# A minibinder interface on toluene-4-monooxygenase system protein B

A histidine projected from a helix at one side of the site on bacterial toluene-4-monooxygenase system protein B, beside strands rich in leucine and valine. Variants of a 92-residue minibinder were compared against this surface. Every structure and every verdict on binding came from prediction, and none from measurement.

Target sequence: MALFPISSKFDGDFVLKLVAVDSENTIDEVAAAAAEHSVGIHVADQPGKVSRARAEGATEPFPRDMKLSETGLEPTDTVEFYFSEV

Starting binder: SNRNIVLEIFKEVLKQHVDEIEQIPLVKGHVVGVAVKLTGEDPQGRRITFELYITIAGVIVETEAENVTFDEFKQILMERMRIAIDKVKAQQ

The predicted pose of the binder on its target:
């Protein structure tokens, strides 16, 4: 287990979130962990949509089954999350 | 920026607790979250007002403070991190 902190930013959220996950988590698992600290607390839930993740400032999301260790992200990098249609 | 300073402080505090956090067996992929809502009023950026939520494996510890220094923020974070970790261990 390799603890991997990220700076989580959900679309529409103004709250600073620091989330430590496992480097072998998939993007879906990372998004779920980030949502646990934001959705329903600082950002409204959007049932029926999926959370996607991208590097800060990127236009394309990471594949959902990609491992965090495969993304090229460094610990404490900002990861942008947003709700997308399934 | 205040956000960057808070991120550095969180990283320091996380590093001090990493050995204990990595031993928590409850998660598929280990989850520690710190959410900080900055509502600071100091235009010089040397004091912050914040709401703090620490989540470890479903245990949530929350607090808030007004007009504190970054050193005071770090002490509050360390104290609340200890409380959160102890609560998780008590649920083991």
């Amino acid at each position: 287990m390799a603890l991997f902190p990220i700076s989580s930013k959900f679309d529409g959220d103004f709250v600073l979130k620091l989330v430590a996950v496992d480097s072998e988590n998939t993007i879906d698992e990372v998004a779920a962990a980030a949502a646990e600290h934001s959705v329903g607390i600082h950002v409204a839930d959007q049932p029926g949509k999926v959370s996607r993740a991208r590097a800060e400032g990127a236009t394309e999301p990471f594949p959902r089954d990609m491992k965090l260790s495969e993304t090229g992200l460094e610990p404490t990098d900002t990861v942008e999350f947003y709700f997308s249609e399934v | 920026s205040n956000r960057n300073i808070v991120l550095e402080i969180f990283k320091e505090v996380l590093k001090q607790h990493v050995d204990e956090i990595e031993q928590i067996p409850l998660v598929k992929g280990h989850v520690v979250g710190v959410a900080v809502k900055l509502t600071g009023e100091d235009p010089q950026g040397r004091r912050i007002t914040f709401e703090l939520y620490i989540t470890i494996a479903g245990v949530i510890v929350e607090t808030e403070a007004e007009n504190v220094t970054f050193d005071e923020f770090k002490q509050i974070l360390m104290e609340r991190m200890r409380i959160a970790i102890d609560k998780v261990k008590a649920q083991q």

Each variant was made from, and compared with, the best design at that point, called the template. All mutations were in the binder, and target residues are identified as such.

## The binder's first strand and helix

G33V was predicted to strengthen binding greatly, and the variant became the template. The starting design could not be placed reliably on the target, whereas V33, on the binder's first strand, now lay against target V19 and the helical histidine, H37. Valine probably supplied missing nonpolar surface, and it also favors strand geometry more than glycine does.

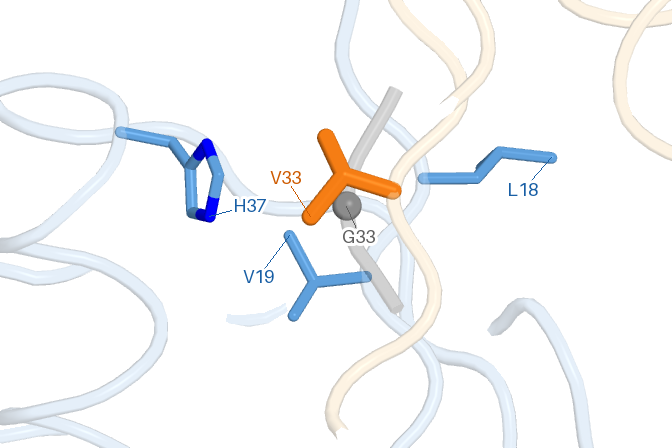
G33V is shown with the old residue in gray, the new side chain in orange, and target L18, V19 and H37 in blue. Each close-up shows one of several predicted models, with close polar atoms joined by dashes; the discussion ignores those that don't recur across predictions.

L14F left predicted affinity about the same and was not kept. In the first helix, phenylalanine retained leucine's packing on target P5 and L18 and also reached target A20. That gain may have been offset nearby: binder V18 left target P5, while binder K11 lost its packing on target L18 and its hydrogen bond to the target T76 backbone.

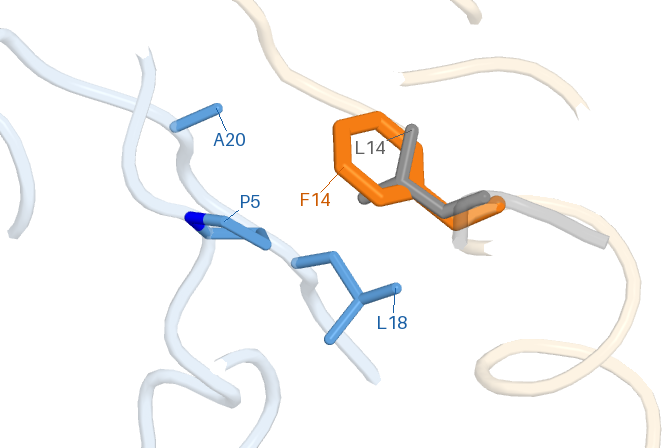
L14F is shown with target P5, L18 and A20.

V33I was predicted to weaken binding, so valine stayed. Isoleucine still met target V19 and H37, but binder K11, V18 and V31 lost their packing on target L18, P5 and V21, respectively, while binder L7 gained target S7. The extra carbon seemed to fit only at the expense of other parts of the interface.

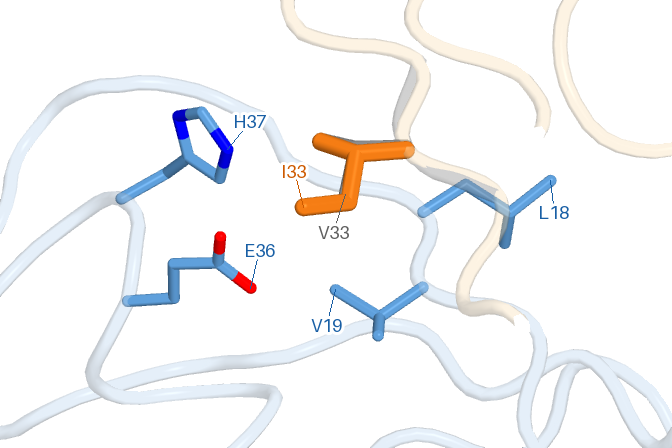
V33I is shown with target L18, V19, E36 and H37.

## The ends of the binder's first helix

With L7V and E22Q together, predicted affinity fell sharply. V7 still touched target L16, and Q22 packed on target L3 without glutamate's hydrogen bond to its backbone. Binder K11 lost its hold on target L18 and the T76 backbone, and binder K15 left target T76, although binder V32 gained packing on target A20. The helix may have been less well seated, but neither mutation was isolated.

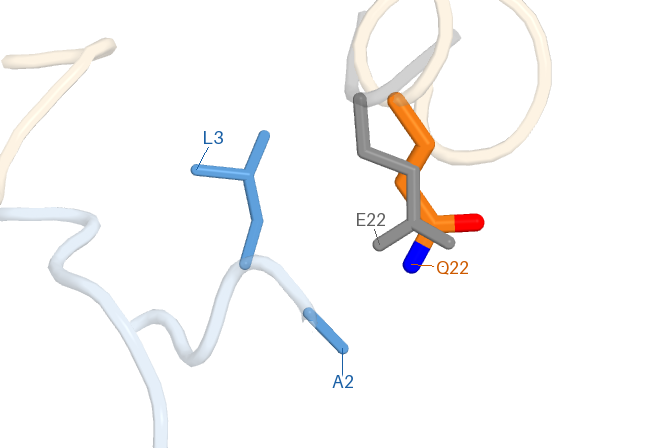
E22Q is shown with target A2 and L3.

The variant carrying R3T and V33L was expected to be a much weaker binder. Threonine kept arginine's packing on target L16 but not its hydrogen bond to the target F14 backbone. L33 stayed on target H37 and exchanged target V19 for K17. Leucine branches farther from the backbone than valine and may have fitted poorly, though either mutation could have contributed.

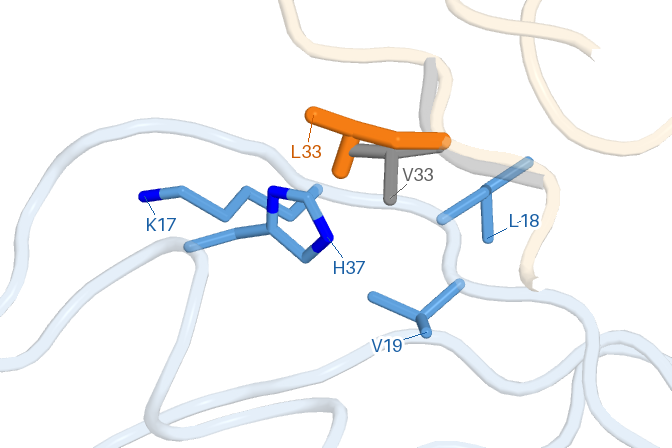
V33L is shown with target K17, L18, V19 and H37.

E22G was predicted to be tolerated, without displacing the template. Glycine gave up the hydrogen bond to target L3 and nearly all the packing there. Elsewhere, binder Y53 gained target H37 and binder V33 lost target V19. The glutamate's contacts therefore appeared dispensable.

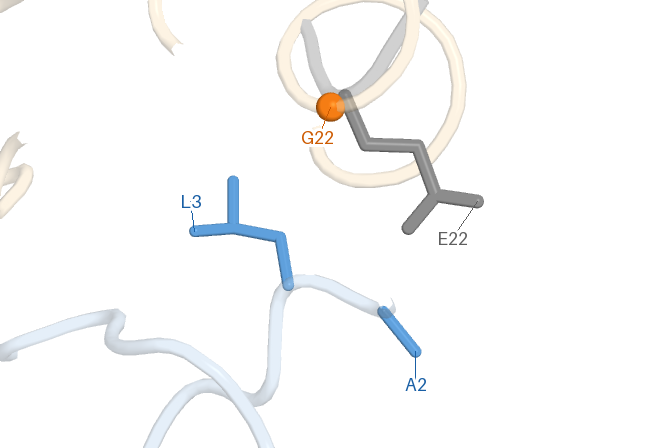
E22G is shown with target A2 and L3.

Combining L7A with K15D was predicted to be damaging. Alanine only grazed target L16, where leucine had packed, and aspartate did not maintain lysine's contact with target T76. Binder K11 again lost target L18 and its bond to the T76 backbone. Both new side chains were shorter, so lost reach was a plausible cause, as was the reversed charge at position 15.

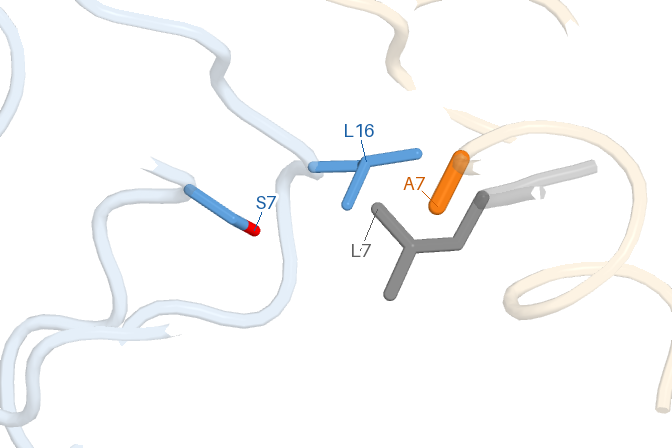
L7A is shown with target S7 and L16.

E22L with K37W was predicted to weaken binding severely. L22 lost the hydrogen bond while packing on target L3 and P5, and W37 added target H42 to lysine's contact with target V15. The whole binder shifted: its R3 left target L16, and its K11 traded target L18 and the T76 backbone for a salt bridge with target E56. The bulky tryptophan may have forced this movement, but it was not tested alone.

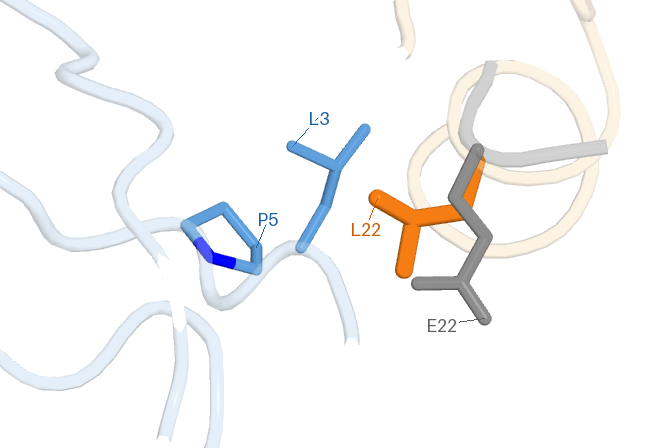
E22L is shown with target L3 and P5, the old binder overlaid on the new pose.

Predicted affinity hardly moved with R3D and E22Q, and the template was retained. Aspartate lost the hydrogen bond to target F14 and scarcely reached target L16, while binder V36 gained packing on that leucine. This time Q22 preserved the bond to the target L3 backbone. Tolerance at positions 3 and 22 pointed indirectly to L7V and V33L as the costlier members of their earlier pairs.

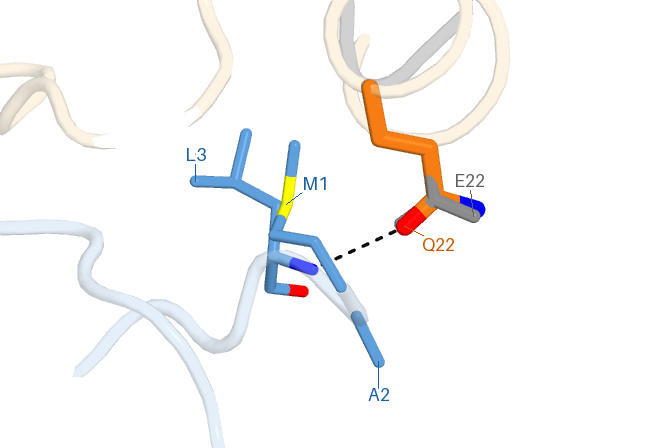
E22Q is shown with target M1, A2 and L3.

## Along the target's strands

F10I with Y53E was predicted to be highly advantageous, and both mutations entered the template. Phenylalanine had covered target L16, K17 and L18, whereas isoleucine met only the leucines. On the binder's second strand, Y53 had brushed target K17 and H42, and E53 made no lasting contact. These contacts did not explain the gain, and neither mutation could be credited alone.

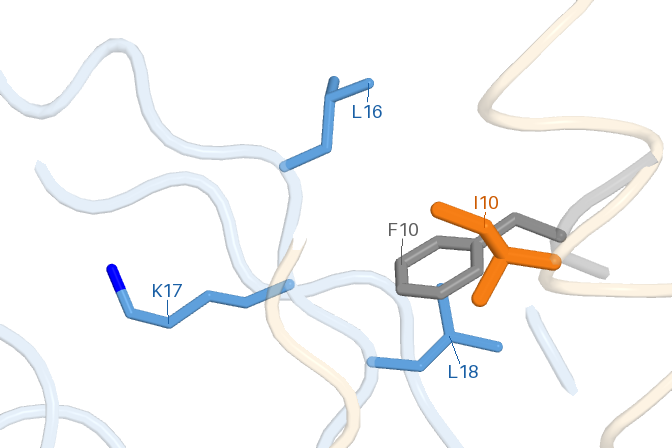
F10I is shown with target L16, K17 and L18.

R3Q with V36Y lowered predicted affinity greatly. In the template, R3 had bonded to the target F14 backbone and packed on target L16, while V36 shared a main-chain hydrogen bond with that leucine. The variant had no reliable modelled position. Since position 3 had accepted aspartate, the likelier cause was the large tyrosine disturbing the pairing of binder and target strands.

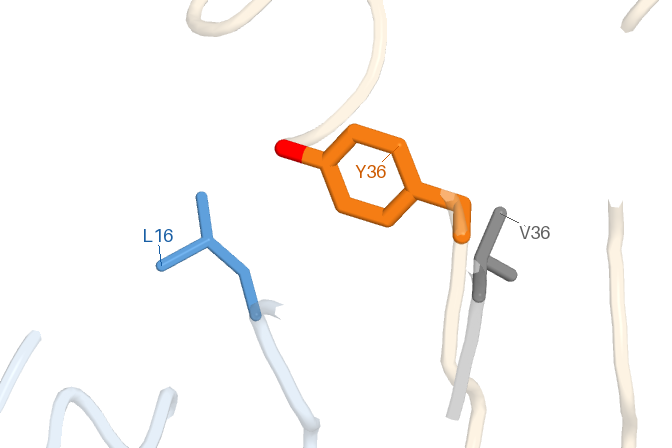
V36Y is shown with target L16.

V18L was predicted to be neutral and was set aside. Like valine, leucine lay against target L3 and P5. Binder L7 picked up target L16, but binder L14, I21 and V31 lost target P5, L3 and A33, respectively. The larger side chain apparently redistributed the packing without improving it.

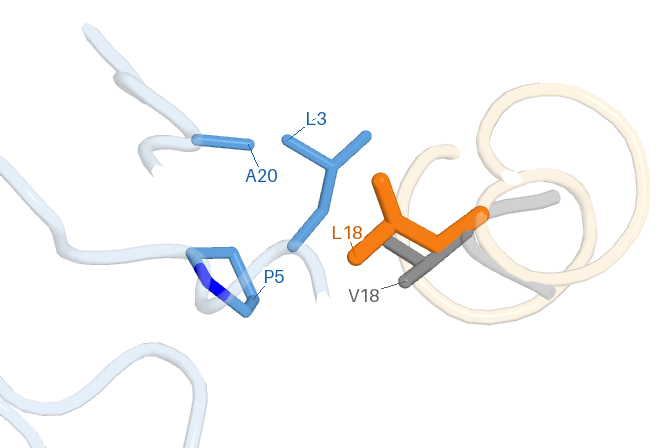
V18L is shown with target L3, P5 and A20.

## From target T76 across to H37

K15R made little difference to predicted binding, so lysine remained. Arginine kept the packing on target T76 and added a hydrogen bond to it. Such a bond competes with water, which may explain why it brought no clear benefit.

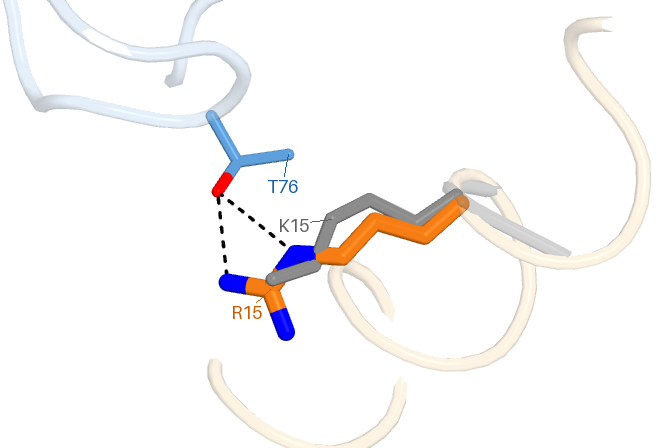
K15R is shown with target T76.

K11E and V33L together were expected to give a weaker binder. Glutamate still packed on target L18 and T76 but, lacking lysine's donor group, lost the hydrogen bond to the T76 backbone. V33 touched only target H37 in this template, and leucine again added target K17. The recurrence of V33L in a weakened variant cast suspicion on it without clearing K11E.

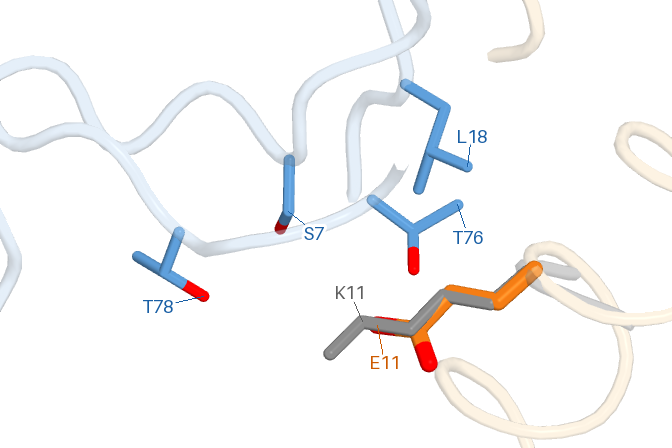
K11E is shown with target S7, L18, T76 and T78.

The pair K15L and V33T was predicted to be tolerated but was not carried forward. Leucine took over lysine's packing on target T76, suggesting that a positive charge was unnecessary there. Threonine packed on target H37 and also hydrogen-bonded to it. Its close resemblance to valine in shape supported a preference for a small, β-branched residue at position 33.

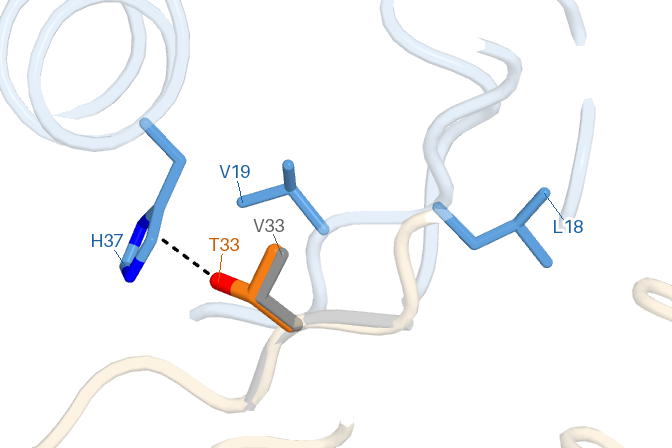
V33T is shown with target L18, V19 and H37.

With V6L, predicted affinity held steady and the template was unchanged. Either side chain rested on target L16, so this position seemed to have room for a larger aliphatic group but no need of one.

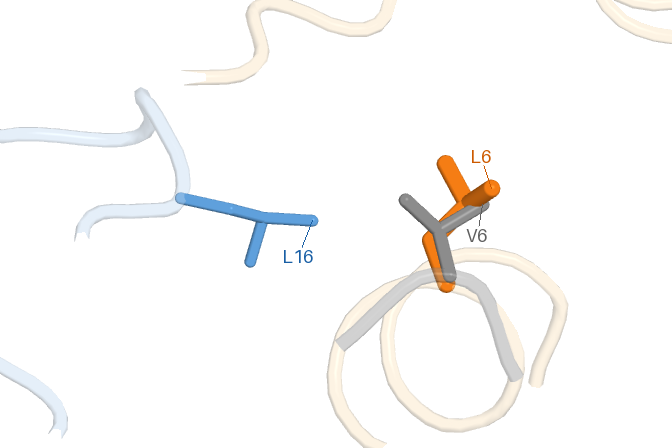
V6L is shown with target L16.

V32I with V33G was predicted to be very damaging. I32 kept the packing on target L3 and the main-chain hydrogen bond with target A20, and added packing on that alanine. G33 lost target H37 and only skimmed target L18. Binder V18 and V31 also left target P5 and V21, despite new contacts elsewhere with target S7 and M1. Given the effect of G33V alone, the return to glycine was the probable cause.

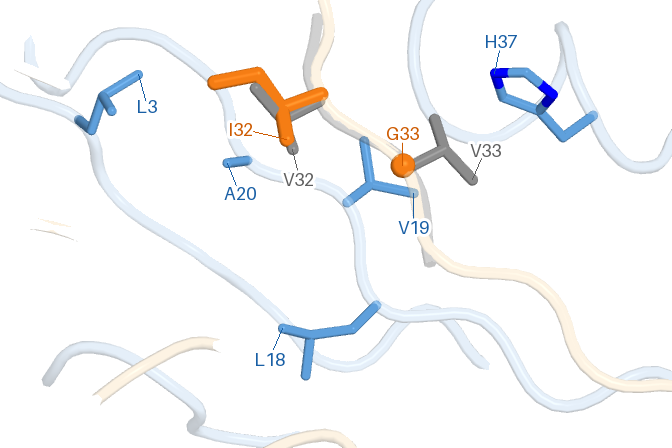
V32I and V33G are shown with target L3, L18, V19, A20 and H37.

## The binder loop between helix and strand

Predicted affinity rose with I10M and V31P, and this variant became the template. Methionine kept isoleucine's contacts with target L16 and L18 and extended to target K17. Proline, like valine before it, packed on target V21 and A33. The flexible methionine may have fitted more closely, or proline may have stiffened the loop, but their effects were not separated.

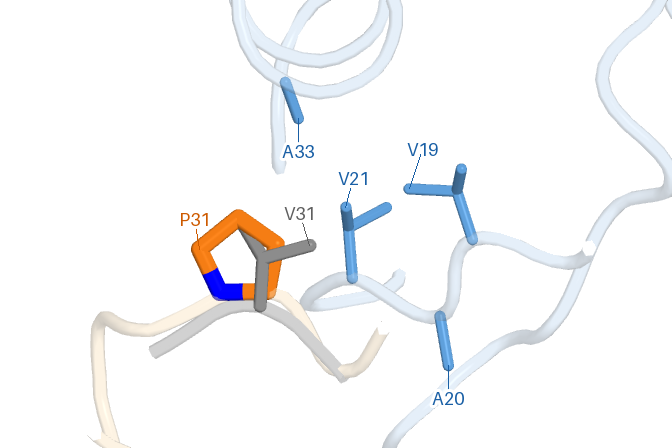
V31P is shown with target V19, A20, V21 and A33.

The variant with K15L and H30K was expected to bind about as well as the template and was not adopted. Leucine again stood in for lysine against target T76, and K30, like the histidine, made only glancing contact with target A20. Binder L14 lost target P5 and binder P31 lost target V21, at no evident cost.

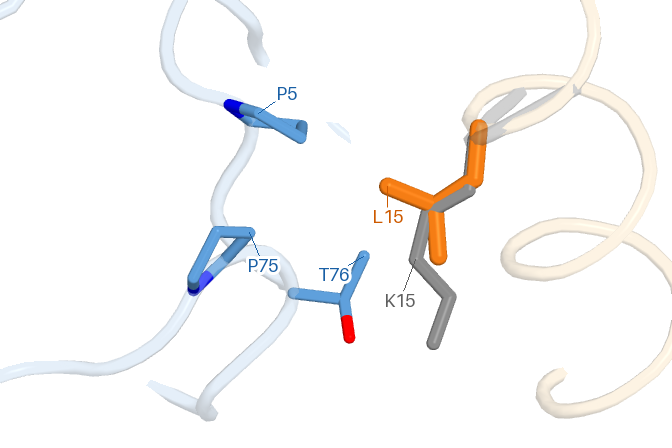
K15L is shown with target P5, P75 and T76.

## The interface as a whole

The best design overall carried F10M (by way of isoleucine), V31P, G33V and Y53E, and was predicted to bind far more strongly than the start, with a confidently modelled interface.

Final binder: SNRNIVLEIMKEVLKQHVDEIEQIPLVKGHPVVVAVKLTGEDPQGRRITFELEITIAGVIVETEAENVTFDEFKQILMERMRIAIDKVKAQQ

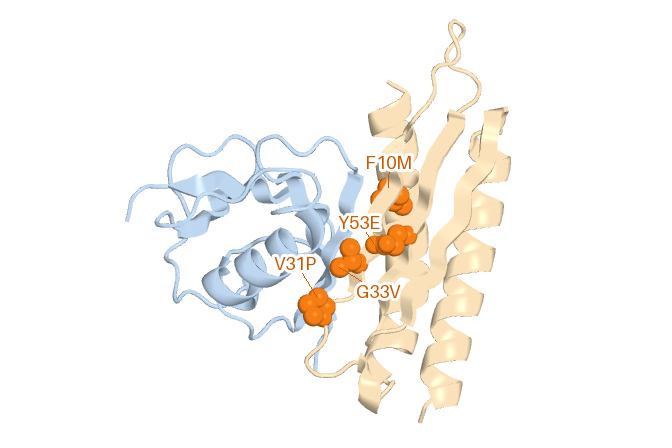
The final complex is shown with the target in pale blue, the binder in pale orange, and side chains that differ from the start as orange spheres.

The predictions favored a binder that paired a strand with the target and laid a helix alongside it. Binder V32, V34 and V36 made main-chain hydrogen bonds with target A20, L18 and L16. The clearest side-chain preference was for a small, β-branched residue at binder position 33, facing target H37: valine served, and threonine was tolerated. Along the helix, nonpolar residues at positions 6, 10, 14, 18 and 21 covered target L16, L18, P5 and L3. Methionine at 10, proline at 31 and glutamate at 53 were all favored, though only as members of pairs.

Binder positions 3 and 22 could give up their hydrogen bonds, and position 15 accepted lysine, arginine or leucine against target T76. The predictions argued against glycine or isoleucine at 33. Less certainly, because the mutations came in pairs, they also disfavored leucine at 33, shortening L7, acidic residues at 11 or 15, and large aromatic side chains at 36 or 37.